# Binder notebook: an acidic, aromatic groove on a cyclotransferase-like protein

The target was the gamma-glutamylcyclotransferase AIG2-like domain-containing protein from Cytophagales, and the binder was a 63-residue minibinder. The site poses a mixed chemical problem. Greasy and aromatic side chains offer surfaces to pack against, but aspartates sit among them, with an arginine and a lysine close by. A binder therefore has to bury hydrophobic groups without leaving charges unanswered.

Every structure and every outcome below was computed, and nothing was measured. Each variant was built on the best design so far and replaced it only if it was predicted to be better.

Target sequence: MSPYLFAYGFLKRKYHGNEKTRTPPFEHRYVSSGTLPGEIYRVDVFPGVIYEVNSKELVHGEIFELLAPEESFRILDRYENALPLVQLDPDYERRLRPIKTDQGILECWVYEYLKPVNPATKINSGSF

Starting binder sequence: QRELMLQIKSLMREYYRQHGGPPYVSEEDVRAFVRRRMFEQNPPELRPIIERLLDEFPFAPFV

Modelled complex:
């Protein structure tokens, strides 16, 4: 299994340095920035990504290596999908996607948004 | 139980909307808010079930 996560939202490093901000409960290290073909939207206070292989638009994010990937993704799947408790109404699903970096393509897991989006909430810069 | 879980999820989203998202609030604070609102909008006989669900609900999405 790929140990790499493409983060485009609150897991990005800019959200970790604030006073009293929560630290993710899994071991990870920053690898690099990267891009995913697709669109990113604001859904309430959360971002949501829709992957599209032929998109002319790019989502900008950060790649993290999860140091214990099986345990880390089990934790993330609980928080992102609420699998045991709310799997009847999941918001995101994890997919393996090619992420472009300055060192080439890296296969990373991406939490992709599953529900309808409001076109007016599109983040035109591609960066949350 | 499914209806209660959807209520909990909706209330969690309401709390995060009011406070800027998961990095800016404690899990304890969001759980306390959701518990209070669930007790207010449901019959008292459901409180033991609500407490059990709140103990298991993952209040910290990180996308």
């Amino acid at each position: 299994m790929s140990p790499y996560l493409f983060a485009y939202g609150f897991l990005k490093r800019k959200y970790h340095g604030n006073e009293k901000t929560r630290t993710p409960p899994f071991e990870h290290r920053y690898v690099s920035s990267g891009t995913l073909p697709g669109e990113i939207y604001r859904v309430d206070v959360f971002p949501g990504v829709i992957y599209e292989v032929n998109s002319k638009e790019l989502v900008h994010g950060e790649i993290f290596e999860l140091l214990a990937p099986e345990e880390s993704f089990r934790i993330l799947d609980r928080y992102e999908n609420a699998l045991p408790l709310v799997q009847l109404d999941p918001d995101y699903e994890r997919r393996l996607r090619p992420i472009k970096t300055d060192q080439g393509i890296l296969e990373c897991w991406v939490y992709e948004y599953l529900k309808p989006v409001n076109p007016a909430t599109k983040i035109n810069s591609g960066s949350f | 139980q499914r209806e209660l879980m959807l209520q909990i999820k909706s209330l969690m989203r309401e709390y995060y909307r009011q406070h800027g998202g998961p990095p800016y609030v404690s899990e304890e604070d969001v759980r306390a808010f959701v518990r209070r609102r669930m007790f207010e909008q449901n019959p008292p006989e459901l409180r033991p079930i609500i407490e059990r669900l709140l103990d298991e609900f993952p209040f910290a999405p990180f996308v």

In the starting model, binder helix 1 ran along the target's L85, V86, L88, D89 and D91. Its K9 and R13 formed salt bridges with the acids, and R17 did the same with D44. The binder's P22 and P23 lay against F10, E27 paired with R22, and the C-terminal F62 and V63 settled among P24, Y79, E80 and Y92.

## P to V at position 23

P to V at position 23, binder against the target: no predicted change from the best design so far, which stayed in place. P23, in a loop, had packed on the target's F10 and Y15. V23 kept F10, lost Y15 and gained a backbone-to-backbone hydrogen bond with R22. The new bond may have offset the lost aromatic contact.

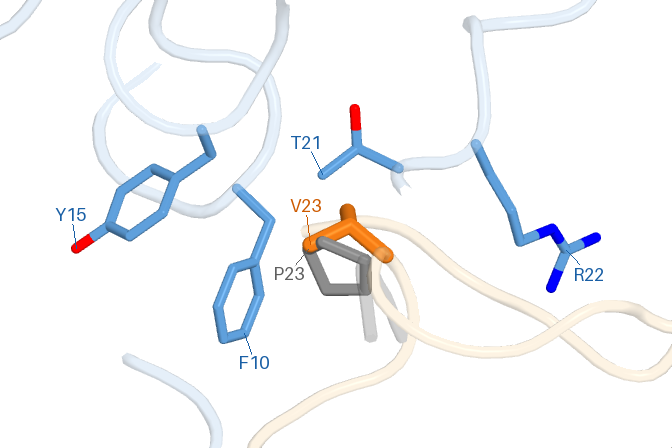
Close-up of P to V at position 23, old side chain gray and new one orange, with the target's F10, Y15, T21 and R22 in blue. The close-ups each come from a single predicted structure, whose polar contacts are dashed; the text follows the consensus of the predictions, so the two can differ.

## Q to E at position 41

The thing to know about Q to E at position 41 is that it was predicted to leave the interaction with the target alone, so it was not carried forward. This helix 2 residue had no steady target contact before or after. Adding a negative charge there probably mattered little because the side chain sits away from the interface.

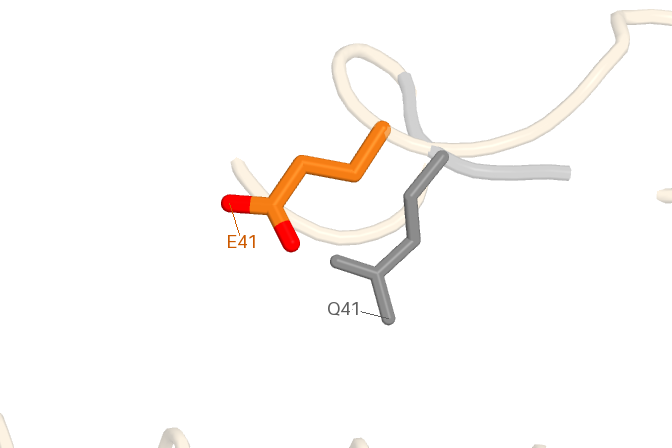
Close-up of Q to E at position 41, with no target residue close enough to be drawn.

## E to Q at position 27 and F to H at position 62

With E to Q at position 27 and F to H at position 62 made together, binding was predicted to be comparable, and the best design so far stood. Q27 lost the salt bridge to the target's R22 and only grazed it. H62 gave up F62's packing on P24, P25 and Y79, but gained a backbone pairing with F10. The contacts lost outnumber those gained, so they do not explain the level result.

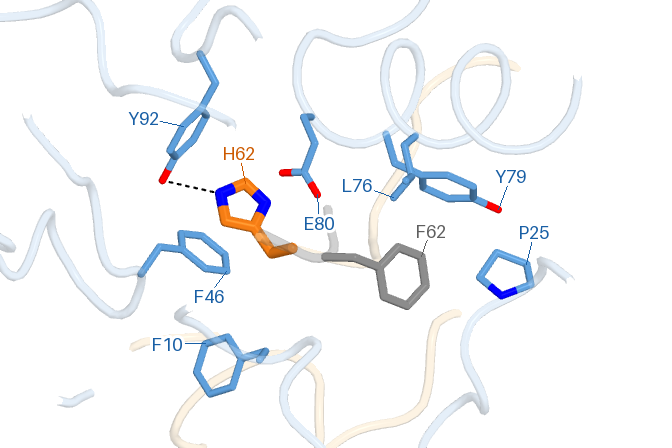
Close-up of F to H at position 62, with the target's F10, P25, F46, L76, Y79, E80 and Y92.

## K to R at position 9

The predicted affinity conferred by K to R at position 9 equalled that of the best design so far, which was kept. K9, on helix 1, had made salt bridges with the target's D89 and D91 and a hydrogen bond to the backbone of D89. R9 kept that hydrogen bond and packed on L88, though the salt bridges were no longer seen. Keeping a positive charge beside the acids may be why little changed.

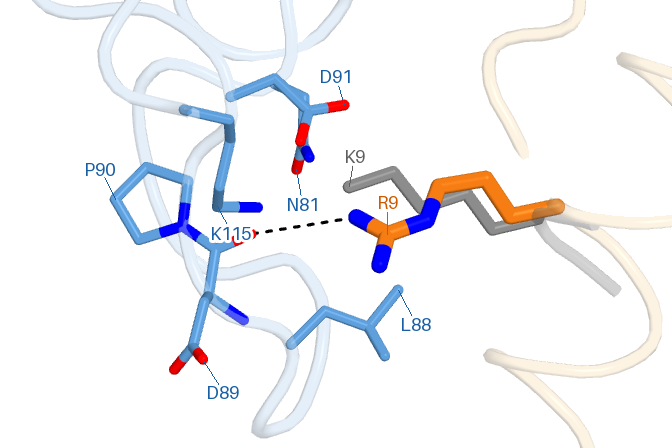
Close-up of K to R at position 9, with the target's N81, L88, D89, P90, D91 and K115.

## M to V at position 5

M to V at position 5, binder against the target: predicted level with the best design so far, and not adopted. M5, on helix 1, had packed on the target's L85 and V86, while the shorter V5 made only light contact with L85 and L88. Elsewhere, the binder's R17 gained packing on V45. The site appears to tolerate a smaller hydrophobic group here.

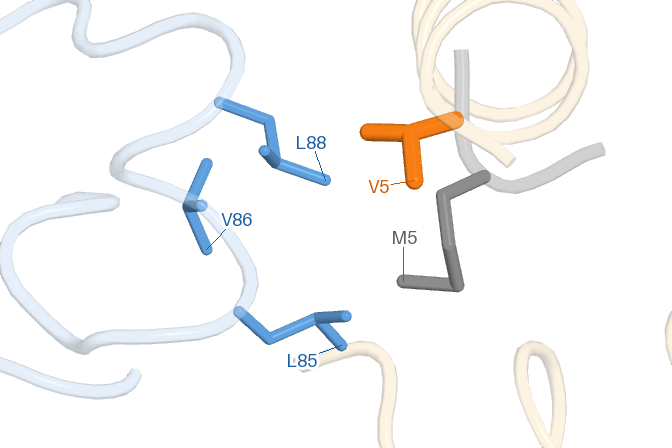
Close-up of M to V at position 5, with the target's L85, V86 and L88.

## L to A at position 53

The thing to know about L to A at position 53 is that it was predicted to leave binding essentially unchanged, so the best design so far remained. This helix 3 residue had no steady target contact in either form. Packing by the binder's E56 on L85 and A60 on Y79 disappeared, evidently without a noticeable predicted cost.

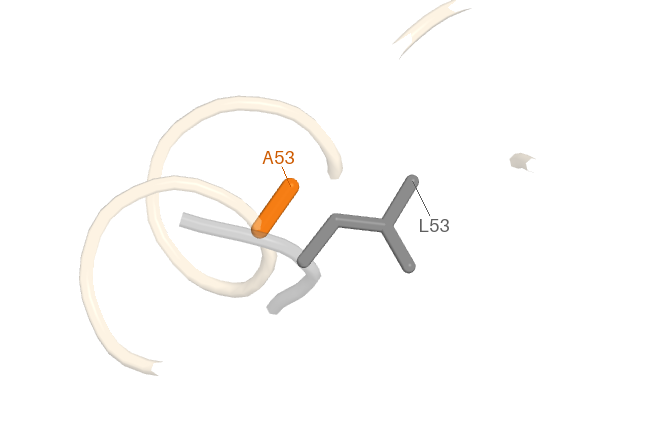
Close-up of L to A at position 53, with no target residue close enough to be drawn.

## F to A at position 57 and F to V at position 62

With F to A at position 57 and F to V at position 62 combined, binding was again predicted to be comparable, and neither mutation was kept. A57 lost F57's packing on the target's V86. V62 gave up P25 but still packed on P24 and Y79, added L11, and paired through its backbone with F10 and L11. Those new contacts may have balanced the smaller side chains.

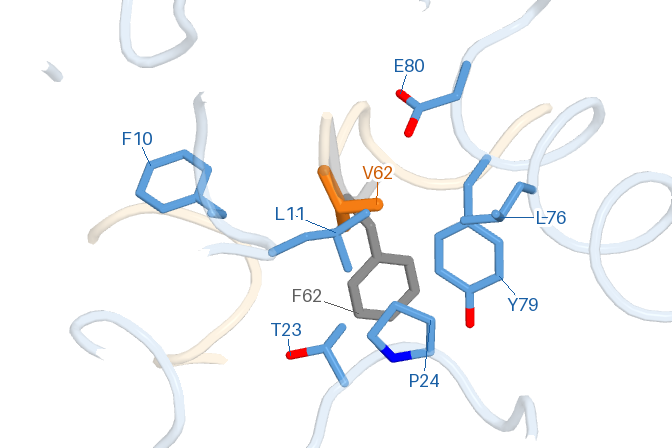
Close-up of F to V at position 62, with the target's F10, L11, T23, P24, L76, Y79 and E80.

## F to P at position 59

The predicted affinity conferred by F to P at position 59 exceeded that of the best design so far, so P59 was carried forward. Neither F59 nor P59 had a steady contact with the target, so direct contact does not explain the gain. Nearby, the binder's P61 packed on Y92, and the backbone pairing with F10 passed from V63 to F62. Proline restricts a loop's backbone, which may have favored this arrangement.

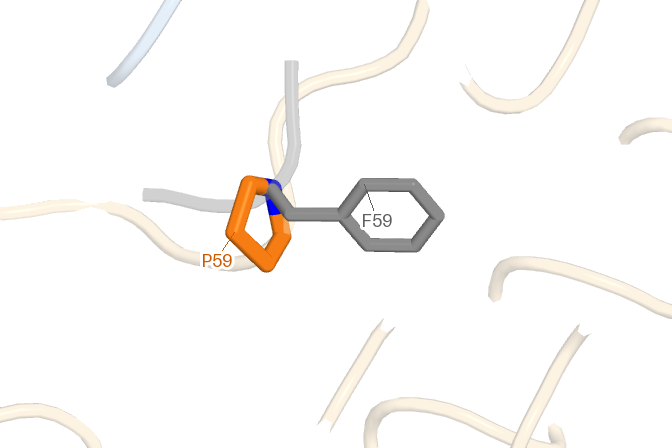
Close-up of F to P at position 59, with no target residue close enough to be drawn.

## Q to E at position 41, on the P59 design

Q to E at position 41, binder against the target: no predicted change from the best design so far, now the one with P59. Position 41 still had no steady target contact. The binder's Y16 and P22 lost packing on F46 while R17 gained V45, but the result matched the earlier test, and Q41 was retained.

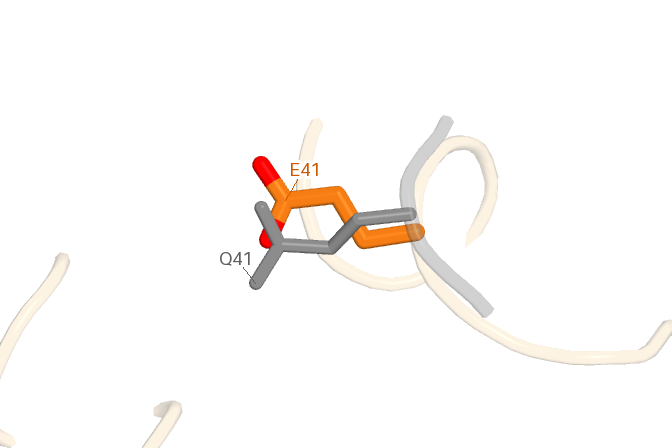
Close-up of Q to E at position 41 on the P59 design, with no target residue close enough to be drawn.

## R to L at position 17 and F to W at position 57

The thing to know about R to L at position 17 with F to W at position 57 is that the pair was predicted to weaken the interaction, so both were dropped. R17, on helix 1, had a salt bridge with the target's D44, and L17 could only pack against that acid. Position 57 just grazed R78 before and after. Loss of the charge pair is the likelier cause, but the two mutations were not separated.

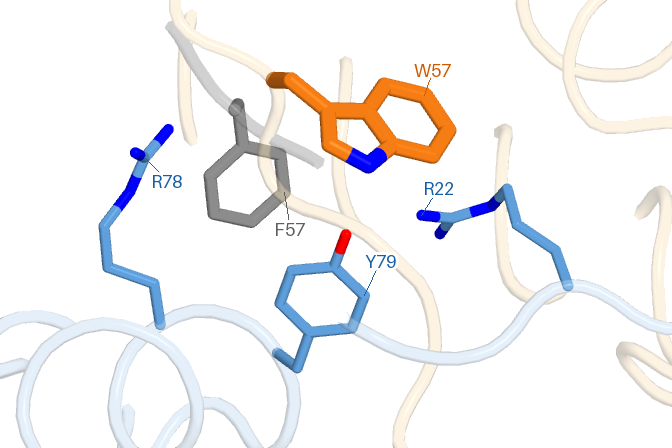
Close-up of F to W at position 57, the old binder laid onto the new pose, with the target's R22, R78 and Y79.

## K to G at position 9

With K to G at position 9, binding was predicted to be poorer, and K9 was kept. G9 has no side chain to reach the target's D89 or D91, and it only brushed P84. The binder's R13 also lost its salt bridge with D91. Leaving both acids without those charged partners probably hurt, whereas arginine at position 9 had been tolerated.

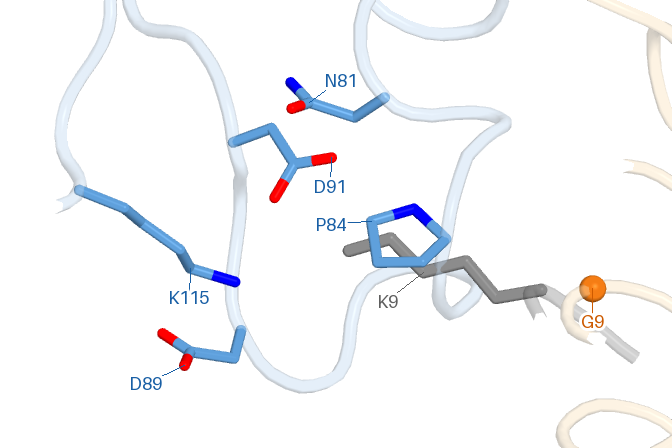
Close-up of K to G at position 9, with the target's N81, P84, D89, D91 and K115.

## F to H at position 62, alone

The predicted affinity conferred by F to H at position 62 equalled that of the best design so far, which did not change. H62 still packed on the target's F10, L11, P24 and Y79 and kept its backbone bonds to F10 and E80. It also gained a side-chain hydrogen bond to the backbone of R22. Histidine is aromatic as well as polar, which may be why it fitted.

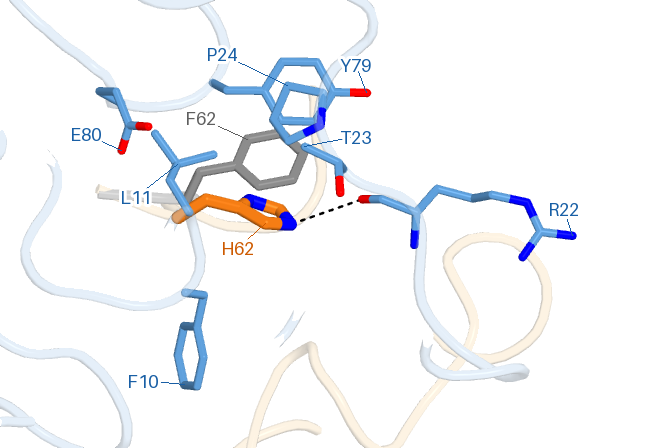
Close-up of F to H at position 62, with the target's F10, L11, R22, T23, P24, Y79 and E80.

## E to Q at position 27, alone

E to Q at position 27, binder against the target: a predicted step back from the best design so far, so E27 stayed. Q27 still packed on the target's R22 but, being neutral, lost the salt bridge. That loss may account for the drop. The same swap had been tolerated alongside H62 on the starting design, so its cost may depend on the surrounding pose.

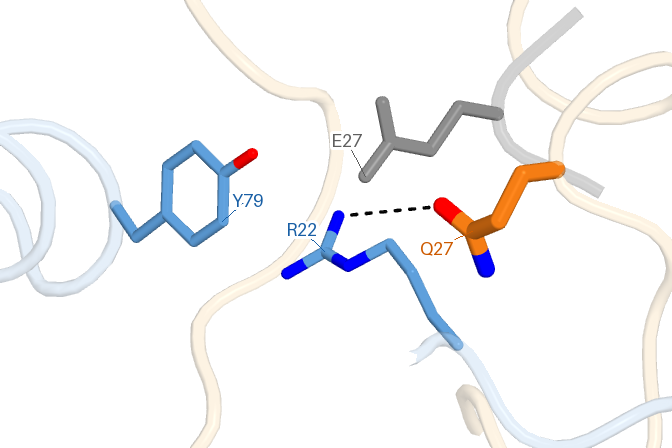
Close-up of E to Q at position 27, with the target's R22 and Y79.

## P to F at position 23 and A to F at position 60

The thing to know about P to F at position 23 with A to F at position 60 is that together they were predicted to weaken binding, and neither was retained. F23 packed on the target's F10, Y15 and T21 but lost a backbone pairing with T21. F60 moved from F46 to R22. Two bulky rings may have crowded these loops, though the variant cannot say which one mattered.

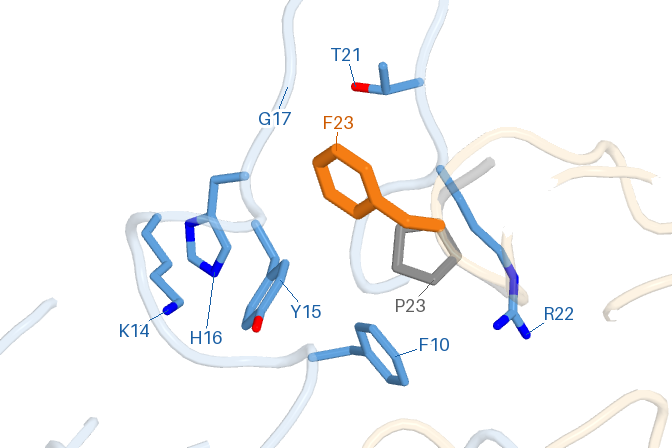
Close-up of P to F at position 23, with the target's F10, K14, Y15, H16, G17, T21 and R22.

## E to Y at position 56 and P to S at position 58

With E to Y at position 56 and P to S at position 58, binding was predicted to be poorer, and the best design so far held. Y56 kept the backbone hydrogen bond to the target's R78. S58, smaller and more polar than proline, kept Y79 but lost its packing on R78. Packing on R22 by the binder's E27 and F62 vanished too. The cause could lie with either mutation.

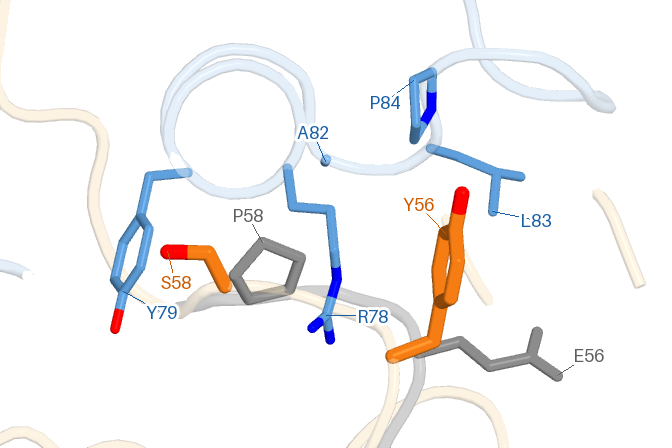
Close-up of E to Y at position 56 and P to S at position 58, with the target's R78, Y79, A82, L83 and P84.

## M to R at position 5 and L to A at position 6

The predicted affinity conferred by M to R at position 5 with L to A at position 6 matched that of the best design so far, so neither was adopted. R5 still packed on the target's L88, while A6 lost L6's contact with D89. Arginine's long side chain may preserve enough packing at position 5.

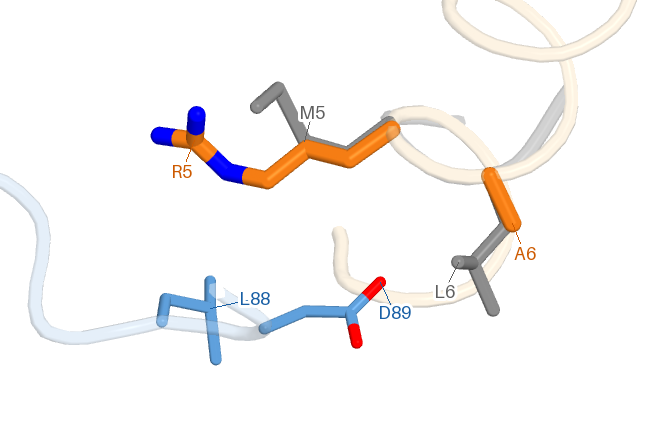
Close-up of M to R at position 5 and L to A at position 6, with the target's L88 and D89.

## R to Y at position 13 and P to V at position 23

R to Y at position 13 with P to V at position 23, binder against the target: a large predicted improvement, and both were carried forward. R13, on helix 1, had made a salt bridge with the target's D91. Y13 replaced it with a hydrogen bond to D91 and added packing on F46. V23 packed on F10 and H16 and paired with R22 through its backbone. V23 alone had changed little on the starting design, which points toward Y13 without proving it.

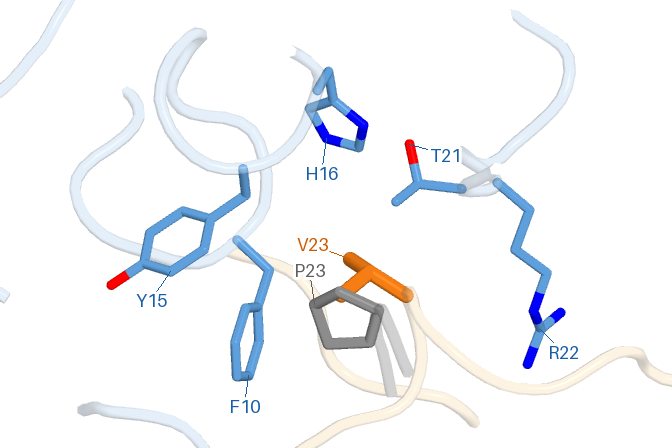
Close-up of P to V at position 23, with the target's F10, Y15, H16, T21 and R22.

## Y to Q at position 13

The thing to know about Y to Q at position 13 is that it was predicted to weaken the interaction greatly, so Y13 stayed. Q13 lost both the packing on the target's F46 and the hydrogen bond to D91, and only skimmed D44. Glutamine is polar but has no aromatic ring, which may explain much of the drop. The binder's V25 and A60 also lost backbone bonds.

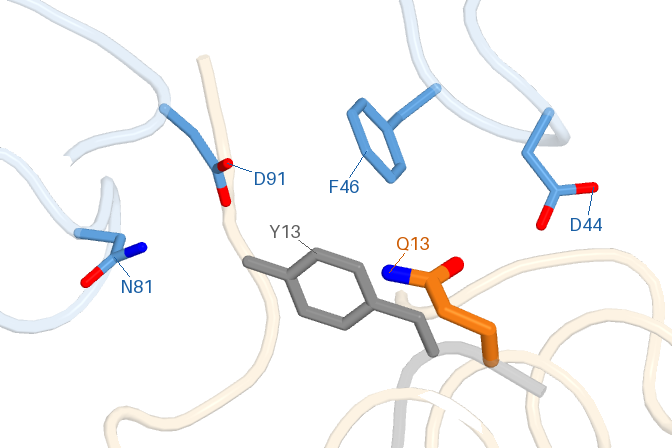
Close-up of Y to Q at position 13, with the target's D44, F46, N81 and D91.

## I to E at position 49

With I to E at position 49, binding was predicted to be comparable, and I49 was retained. This helix 3 residue had no steady target contact in either form, so the new charge probably had little to act on.

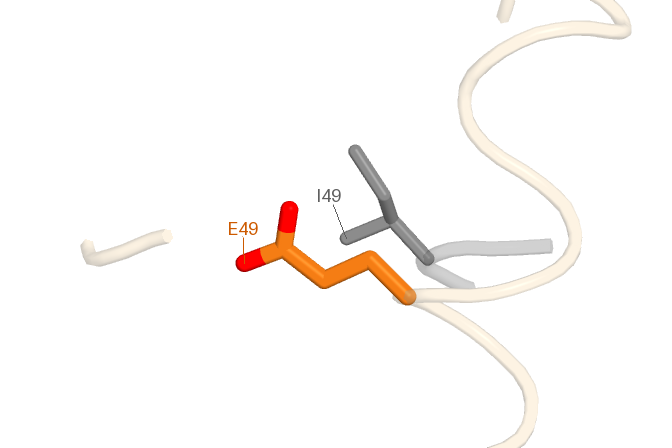
Close-up of I to E at position 49, with no target residue close enough to be drawn.

## The final design

The overall best was the design carrying Y13, V23 and P59, predicted to be far better than the start.

Final binder sequence: QRELMLQIKSLMYEYYRQHGGPVYVSEEDVRAFVRRRMFEQNPPELRPIIERLLDEFPPAPFV

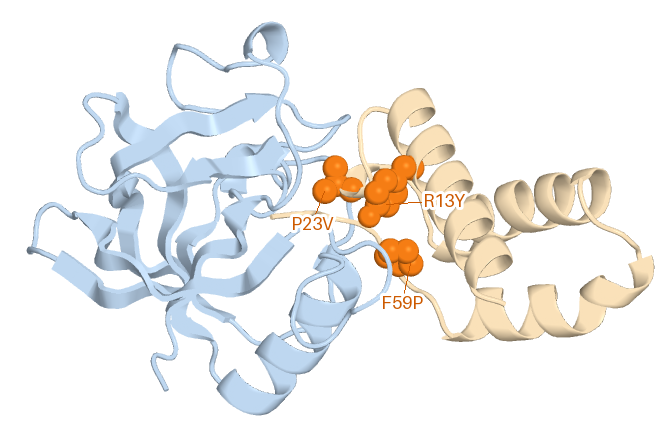
The whole final complex, target pale blue and binder pale orange, with the side chains that differ from the start as orange spheres.

## What this target wants from a binder

The predictions favor a helix 1 that meets the aspartates and the aromatic surface together. Position 13 is the clearest lesson: tyrosine can pack on the target's F46 and hydrogen-bond to D91, and glutamine was a poor substitute for it. Position 9 wants a long, positively charged side chain near D89 and D91. Lysine and arginine were comparable, while glycine was worse. Arginine at position 17 suits D44, although its replacement by leucine was tested only together with another mutation.

In the loops, position 23 accepts proline or valine beside F10. Phenylalanine there is best avoided, with the caution that F60 came with it. Glutamate at position 27 suits R22, but the cost of losing its charge varied with the background. Proline at position 59 is favored despite making no direct contact. Position 62 is forgiving: phenylalanine and histidine were comparable, and valine was tolerated beside A57. V63 was never changed, but its contacts with Y8, P47 and Y92 in the final model suggest keeping a hydrophobic residue.

Position 5 tolerated valine, and also arginine when paired with A6. Changes at 41, 49 and 53, away from the interface, made little predicted difference. The main things to avoid are stripping charge from positions that face the target's charged residues and adding bulk to the loops without a clear place for it.